# A minibinder interface with a DUF1344 domain-containing protein

The target was a DUF1344 domain-containing protein from Pseudomonas.

Target sequence: MKASATAWFAALALGLTAASAHADDLEGDIESIDKEAMSFVVDGKSFSTNEQTEYEDKLKSFGDLQQGMRVEVDYEETNGEMIATEIEIDD

Starting binder sequence: SRLRRFIDDLERFFERALRAGRLPDEEEAVERISKVMKRARYLGRLFPREKAKYQQVKELARQARRQMREYPHVEALPVYLLLIRLAKRVAAQ

Co-folded model of the target and the binder:
Amino acid sequence: MKASATAWFAALALGLTAASAHADDLEGDIESIDKEAMSFVVDGKSFSTNEQTEYEDKLKSFGDLQQGMRVEVDYEETNGEMIATEIEIDD
Amino acid sequence: SRLRRFIDDLERFFERALRAGRLPDEEEAVERISKVMKRARYLGRLFPREKAKYQQVKELARQARRQMREYPHVEALPVYLLLIRLAKRVAAQ
């Protein structure tokens, strides 16, 4: 590692600690999907996705999400926005 | 606790890889990280007053998995290990 990597990762860990204070998870059936916004609704809550969103188990991408699919969603809430950090099938 | 055992096992797994100077098997690493994340998720639901702690453990483990997938290099092993050790410290609070 280059000399600045330790300082960068210490800052990353502090950022993860602060972000994790707003982190939560839930499970439920996908109620709707908005392909243009790349968002979906579970338990009445709208979740945005982005390039950092991870898809696990049988899911490979946002395009694999389907209405009626039962999922587990890990997310972070910032300024009223819920951003999915991980999505997997809940079976 | 079972969470502590899973984190300890994961820490030793990466310590062995570091000593060997080789990346560990990715599928085995992901499985071990997944055990930590699933256990932390469960504990956060079971003990809501400590949810922030368990969410921190979960997200630190997730970041270790992400770093390993994005930067699969022997030189990054200390970074994966650092993230796991931070998760271990948070879990102990």

All structures and outcomes came from computing and comparing predicted interfaces, and none was measured.

## The acidic strands and their neighbouring loop

Round 1 introduced R41P/K51H. R41, on binder helix 2, had formed salt bridges with target E72, D74 and E88, and K51, on helix 3, with target D24. The predicted call was far worse, and the variant could not be placed reliably. Lost charge pairing and a helix distorted by proline may both have contributed.

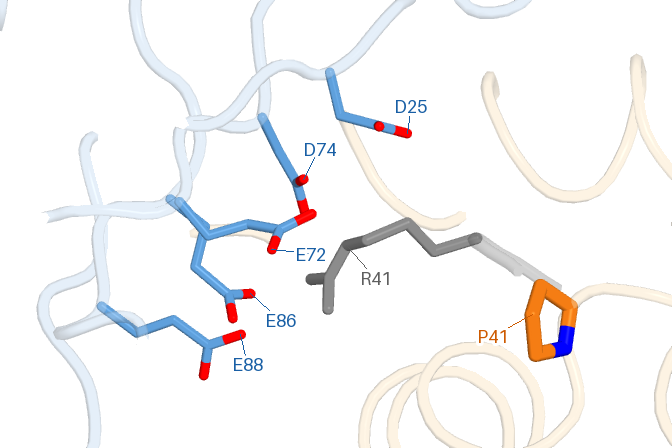
R41P laid onto the earlier pose, with the old side chain gray, the new one orange and target D25, E72, D74 and E88 blue. These views use one predicted model apiece and draw its polar contacts as dashes; the text goes by what most predictions agree on, which may be fewer bonds.

Round 2 tested R69G/V79G. Binder R69, on helix 3, had paired with target loop residues E54 and E56, while V79, on helix 4, had rested against target F9. By the model's reckoning, the variant bound far more weakly than the starting design. No dependable complex emerged, perhaps because glycine offers no side chain and tends to destabilize helices.

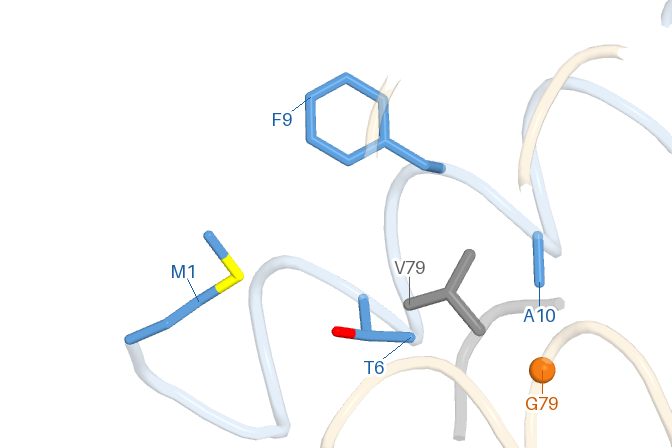
V79G with target T6, F9 and A10.

Round 3 reversed two charges with R45E/R69E. Binder R45, on helix 2, had bridged to target D25, E27 and E72, and binder R69 to target E54 and E56. Predicted binding suffered greatly. The binder found no settled position, plausibly because the acidic surface repelled the new glutamates.

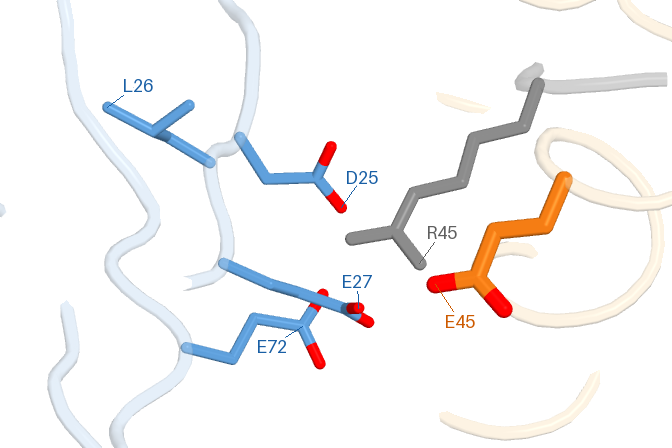
R45E with target D25, E27 and E72.

In round 4, R69E/E75Y replaced the same partner of target E54 and E56, along with a helix 4 glutamate that had only grazed target M1. The modelled hold became much looser, with no trustworthy pose. Repulsion at binder position 69 would fit both this round and the previous one, although neither isolated it.

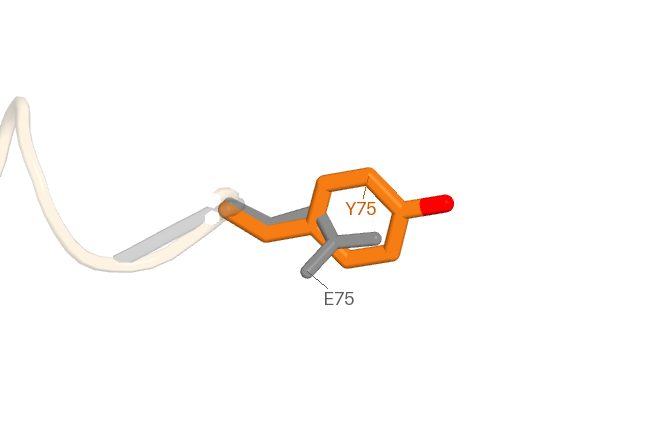
E75Y laid onto the earlier pose, with no target residue near enough to draw.

## The target's helical segment and the adjoining charges

Round 5 made L60F/V90A. L60, on binder helix 3, had lain against target L16, whereas V90, on helix 4, had no lasting contact. The predicted consequence was strengthened binding, and the variant became the best design so far. F60 still met target L16, and binder R62 and R66 gained contacts with target E54, although binder R41 lost its bridge to target D74. The larger aromatic side chain may have covered the hydrophobic target helix better, but V90A could also have contributed.

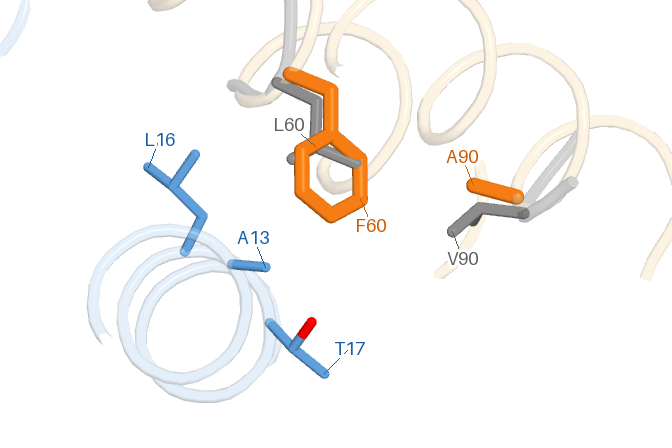
L60F/V90A with target A13, L16 and T17.

Round 6 added R45N/R62N/R66Y to that design. Binder R45 had paired with target D25, E27 and E72; on helix 3, R62 had paired with target D74 and E86, and R66 with target E54. The edits likely made a far looser binder, according to the prediction. Its placement became uncertain, presumably because neutral side chains could not replace those salt bridges.

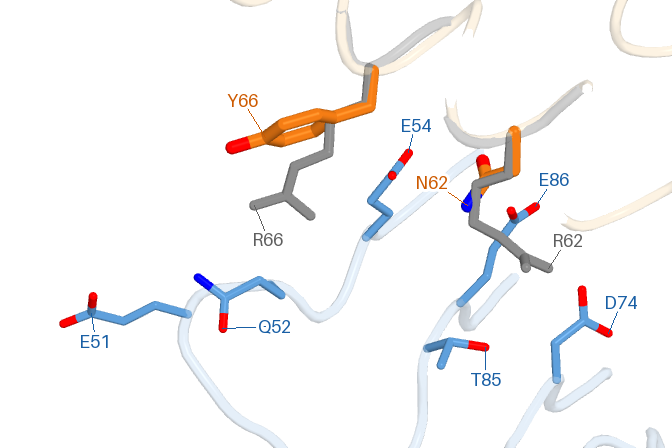
R62N/R66Y laid onto the earlier pose, with target Q52, E54, D74 and E86.

Round 7 tried Q56L/L86R. Q56, on binder helix 3, had hydrogen-bonded to target T17 and touched target S20, and L86, on helix 4, had touched target F9. The computed verdict was worse. The binder shifted, with L56 only brushing target A19, R86 meeting target L16 and L82 leaving target F9. A charge facing this hydrophobic surface may have displaced helix 4, though the two edits could not be separated.

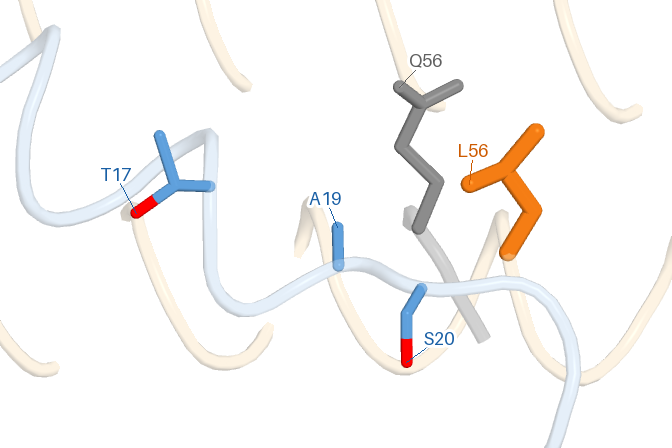
Q56L with target T17, A19 and S20.

Round 8 applied K58A/L82T. K58, on binder helix 3, had bridged target D25 and D74, and L82, on helix 4, had leaned on target F9. The model rated this a much weaker binder than the best design so far and could not position it with confidence. Losing a positive charge and hydrophobic bulk together probably undermined both regions of contact.

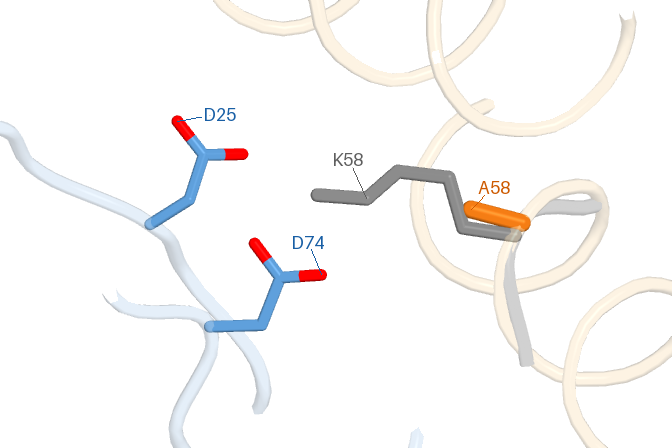
K58A laid onto the earlier pose, with target D25 and D74.

## Around target E72 and D74

Round 9 introduced R41W/Q56T. Binder R41 had formed salt bridges with target E72 and E88, and binder Q56 had reached target T17 and S20. Binding suffered heavily in the prediction, and no clear arrangement remained. A bulky, neutral tryptophan may have been ill suited to the carboxylates, and threonine may have lacked the reach of glutamine.

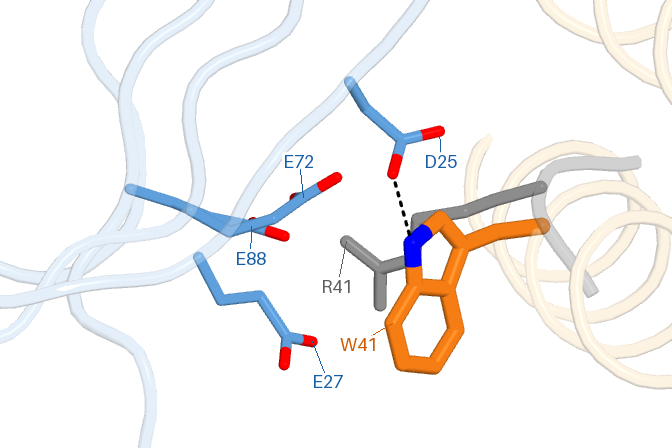
R41W with target D25, E72 and E88.

Round 10 tested R41K/A52S, again changing the partner of target E72 and E88, together with a helix 3 alanine that had skimmed target S20. The computed hold was looser. Binder K41 bridged to target E72, D74 and E88 and binder S52 grazed target A21, but the pose moved, drawing binder Q56 off target S20 and costing binder R62 its packing. Charge alone may therefore not have been enough to preserve the fit, although A52S could also have caused the shift.

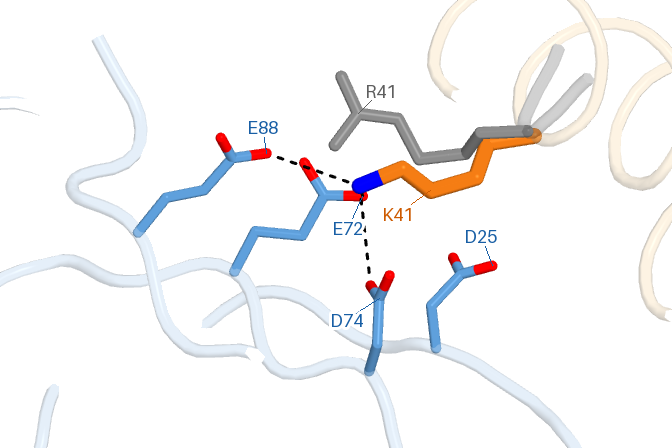
R41K with target D25, E72, D74 and E88.

In round 11, R41D/Q67F exchanged the arginine facing target E72 and E88 and a helix 3 glutamine at the fringe of target W8. The expected consequence was greatly weakened binding. No credible pose was found, most simply explained by repulsion between the aspartate and the target's carboxylates.

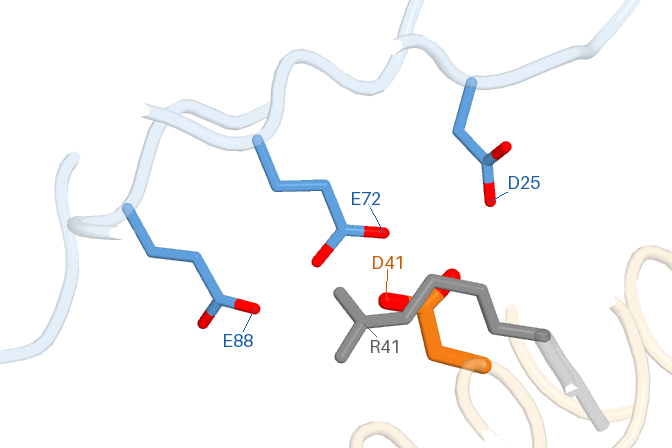
R41D with target D25, E72 and E88.

Round 12 combined R45P/K58M/E59D. Binder R45 and K58 had both paired with target D25 and its acidic neighbours, and E59, on helix 3, had lain against target S20. As modelled, the edits likely made the binder far looser than the best design so far. Its position was unresolved, consistent with the removal of two positive charges and a proline in helix 2.

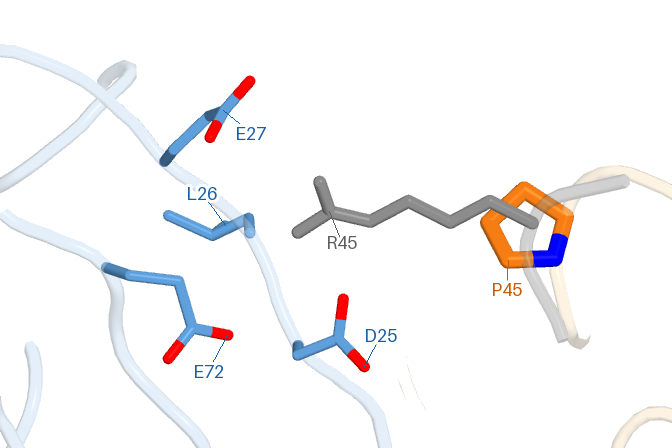
R45P laid onto the earlier pose, with target D25, E27 and E72.

## The surface along binder helix 3

Round 13 made R62V/R69K. Binder R62 had bridged target D74 and E86, and binder R69 target E54 and E56. The prediction came out far worse, without a reliable complex. Valine's lack of charge and reach was a plausible cause, though the shorter lysine may also have mattered.

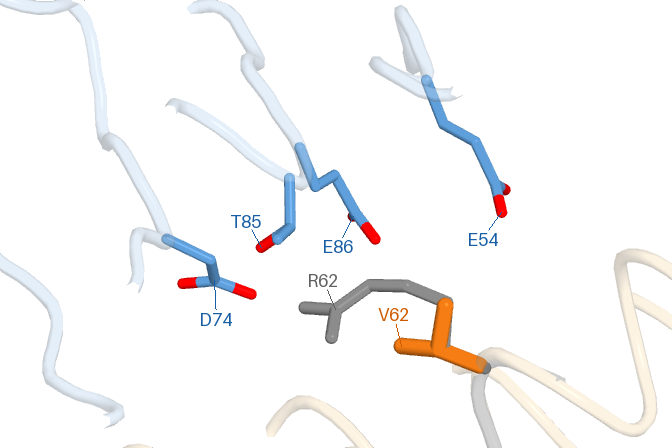
R62V laid onto the earlier pose, with target E54, D74 and E86.

Round 14 applied L18E/M37R/E59L. L18, on binder helix 1, had no regular partner; M37, on helix 2, had just reached target D74 and E86; and binder E59 had touched target S20. By the model's estimate the variant bound more strongly than the best design so far, and all three edits were kept. Binder R37 formed salt bridges with target D74 and E86, binder L59 settled on target A19 and S20, and binder E18 stayed clear of the interface. Binder R62 traded its bridge to target D74 for one to target E54. The gain probably reflected charge placed beside acids, a nonpolar group placed beside the target helix, or both.

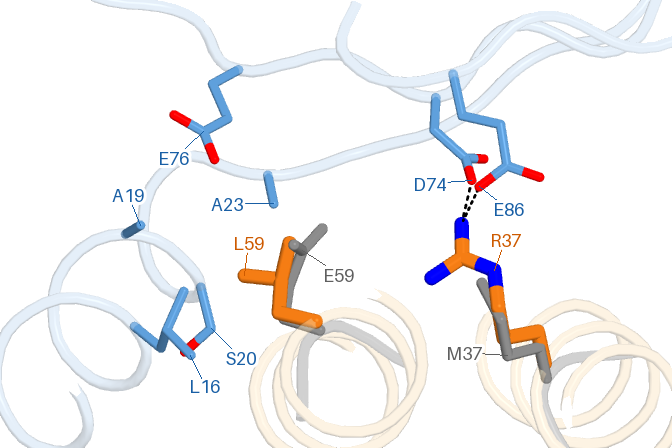
M37R/E59L with target A19, S20, D74 and E86.

Round 15 tried Q63V/R65H/L83Y. On binder helix 3, Q63 had contacted target L12 and L16, and R65 had bridged target E54, E56 and E86; L83, on helix 4, had grazed target L12. Modelled binding suffered severely, and the pose was no longer well defined. Histidine, short and mostly neutral, was unlikely to sustain those bridges, and the other edits may have disturbed hydrophobic packing.

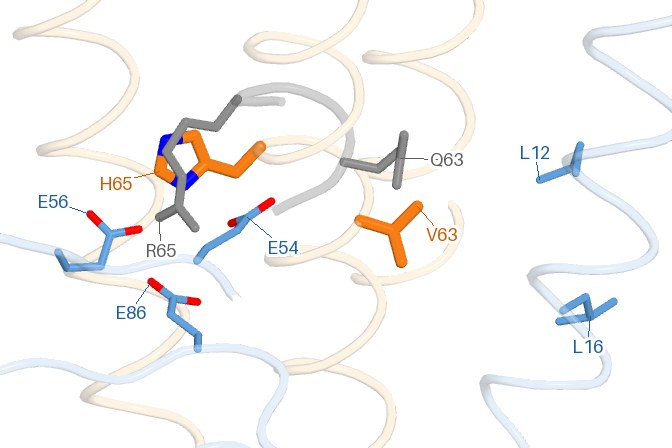
Q63V/R65H with target L12, L16, E54, E56 and E86.

Round 16 introduced D25S/Q56L. The binder's own D25 lay in a loop without persistent target contact, and its Q56 had rested on target T17 and S20. The predicted hold became tighter, and both edits were carried forward. Binder L56 now packed against target L16 and S20, while binder S25 remained out of contact. Leucine may have extended the hydrophobic patch, and removing a negative charge may have helped near an acidic target. Since Q56L also appeared in round 7, that loss probably arose from L86R or from the different surrounding sequence.

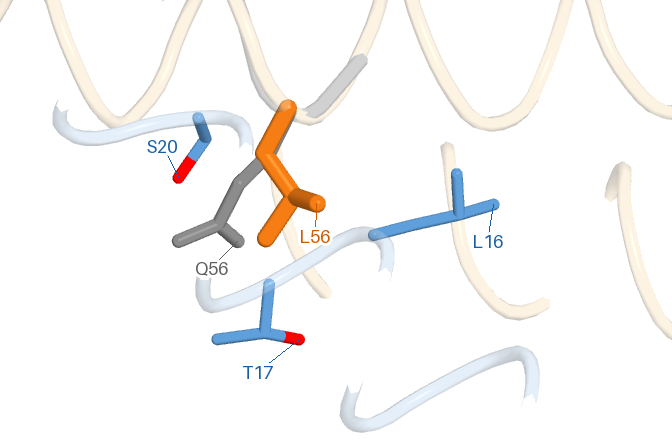
Q56L with target L16, T17 and S20.

Round 17 tested R41L/Q55T. Binder R41 had bridged target E72 and E88, while Q55, on helix 3, had touched target S20, A23 and D24 and hydrogen-bonded to target D25. The computed consequence was much weaker binding. Binder L41 lay against target D25 and E72 without salt bridges, and binder T55 reached only target S20. Packing alone apparently could not make up for the lost polar interactions.

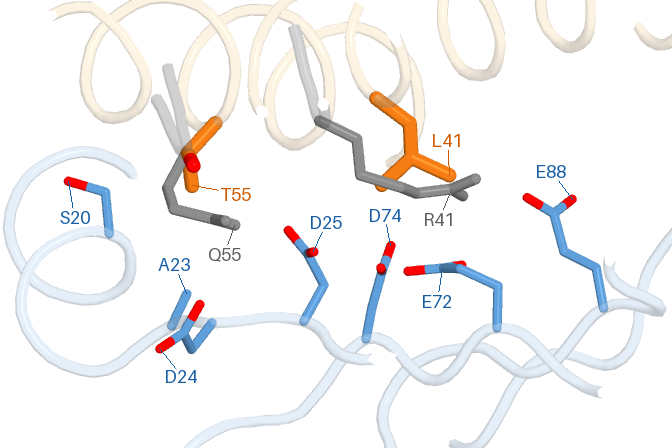
R41L/Q55T with target S20, D24, D25, E72 and E88.

Round 18 made Q63L/L82W. Binder Q63 had sat against target L12 and L16, and binder L82 against target F9. The prediction suggested a looser binder than the best design so far. In a shifted pose, binder L63 met target L14 and binder W82 met target W8, while binder L56 and L59 lost target L16 and A19, respectively. The new shapes may have misaligned the helices despite being hydrophobic.

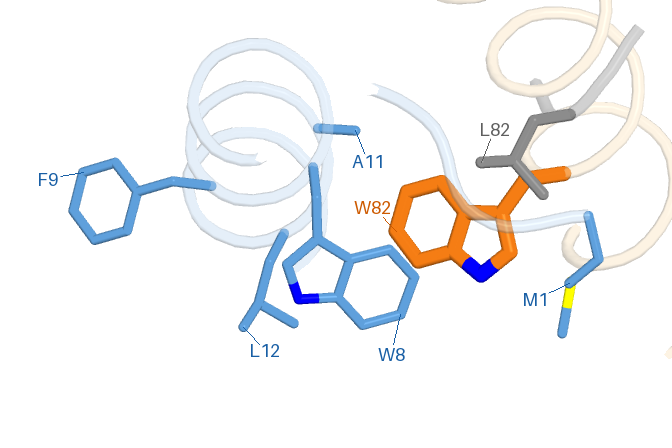
L82W with target W8, F9 and L12.

## The interface as a whole

The best design overall came from round 16. It carried L18E/D25S/M37R/Q56L/E59L/L60F/V90A and was predicted to bind far better than the starting design, with a confidently modelled interface.

Final binder sequence: SRLRRFIDDLERFFERAERAGRLPSEEEAVERISKVRKRARYLGRLFPREKAKYQLVKLFARQARRQMREYPHVEALPVYLLLIRLAKRAAAQ

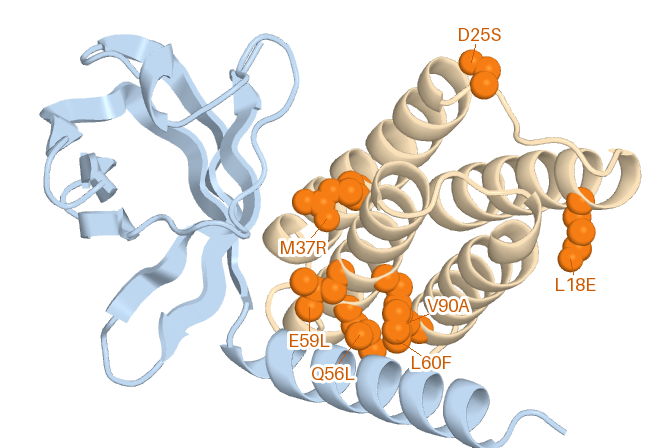
The final complex, with the target pale blue, the binder pale orange and side chains that differ from the start as orange spheres.

The predictions favored long, positively charged side chains opposite the target's acidic strands and loop. On binder helix 2, R37, R41 and R45 together covered target D25, E27, E72, D74, E86 and E88. On helix 3, K51 and K58 paired with target D24, D25 and D74, supported by the hydrogen bond from binder Q55, while binder R62, R65, R66 and R69 lined the target loop from Q52 to E56.

Opposite the target's helical segment, from F9 to S20, the predictions favored mostly hydrophobic side chains: leucine at binder positions 56, 59 and 82 and phenylalanine at 60, with glutamine retained at 63. They disfavored neutralizing or reversing the interface's positive charges, placing proline or glycine in its helices, and setting arginine or tryptophan against target F9. Because every round combined edits, the preference at any one position remained an inference.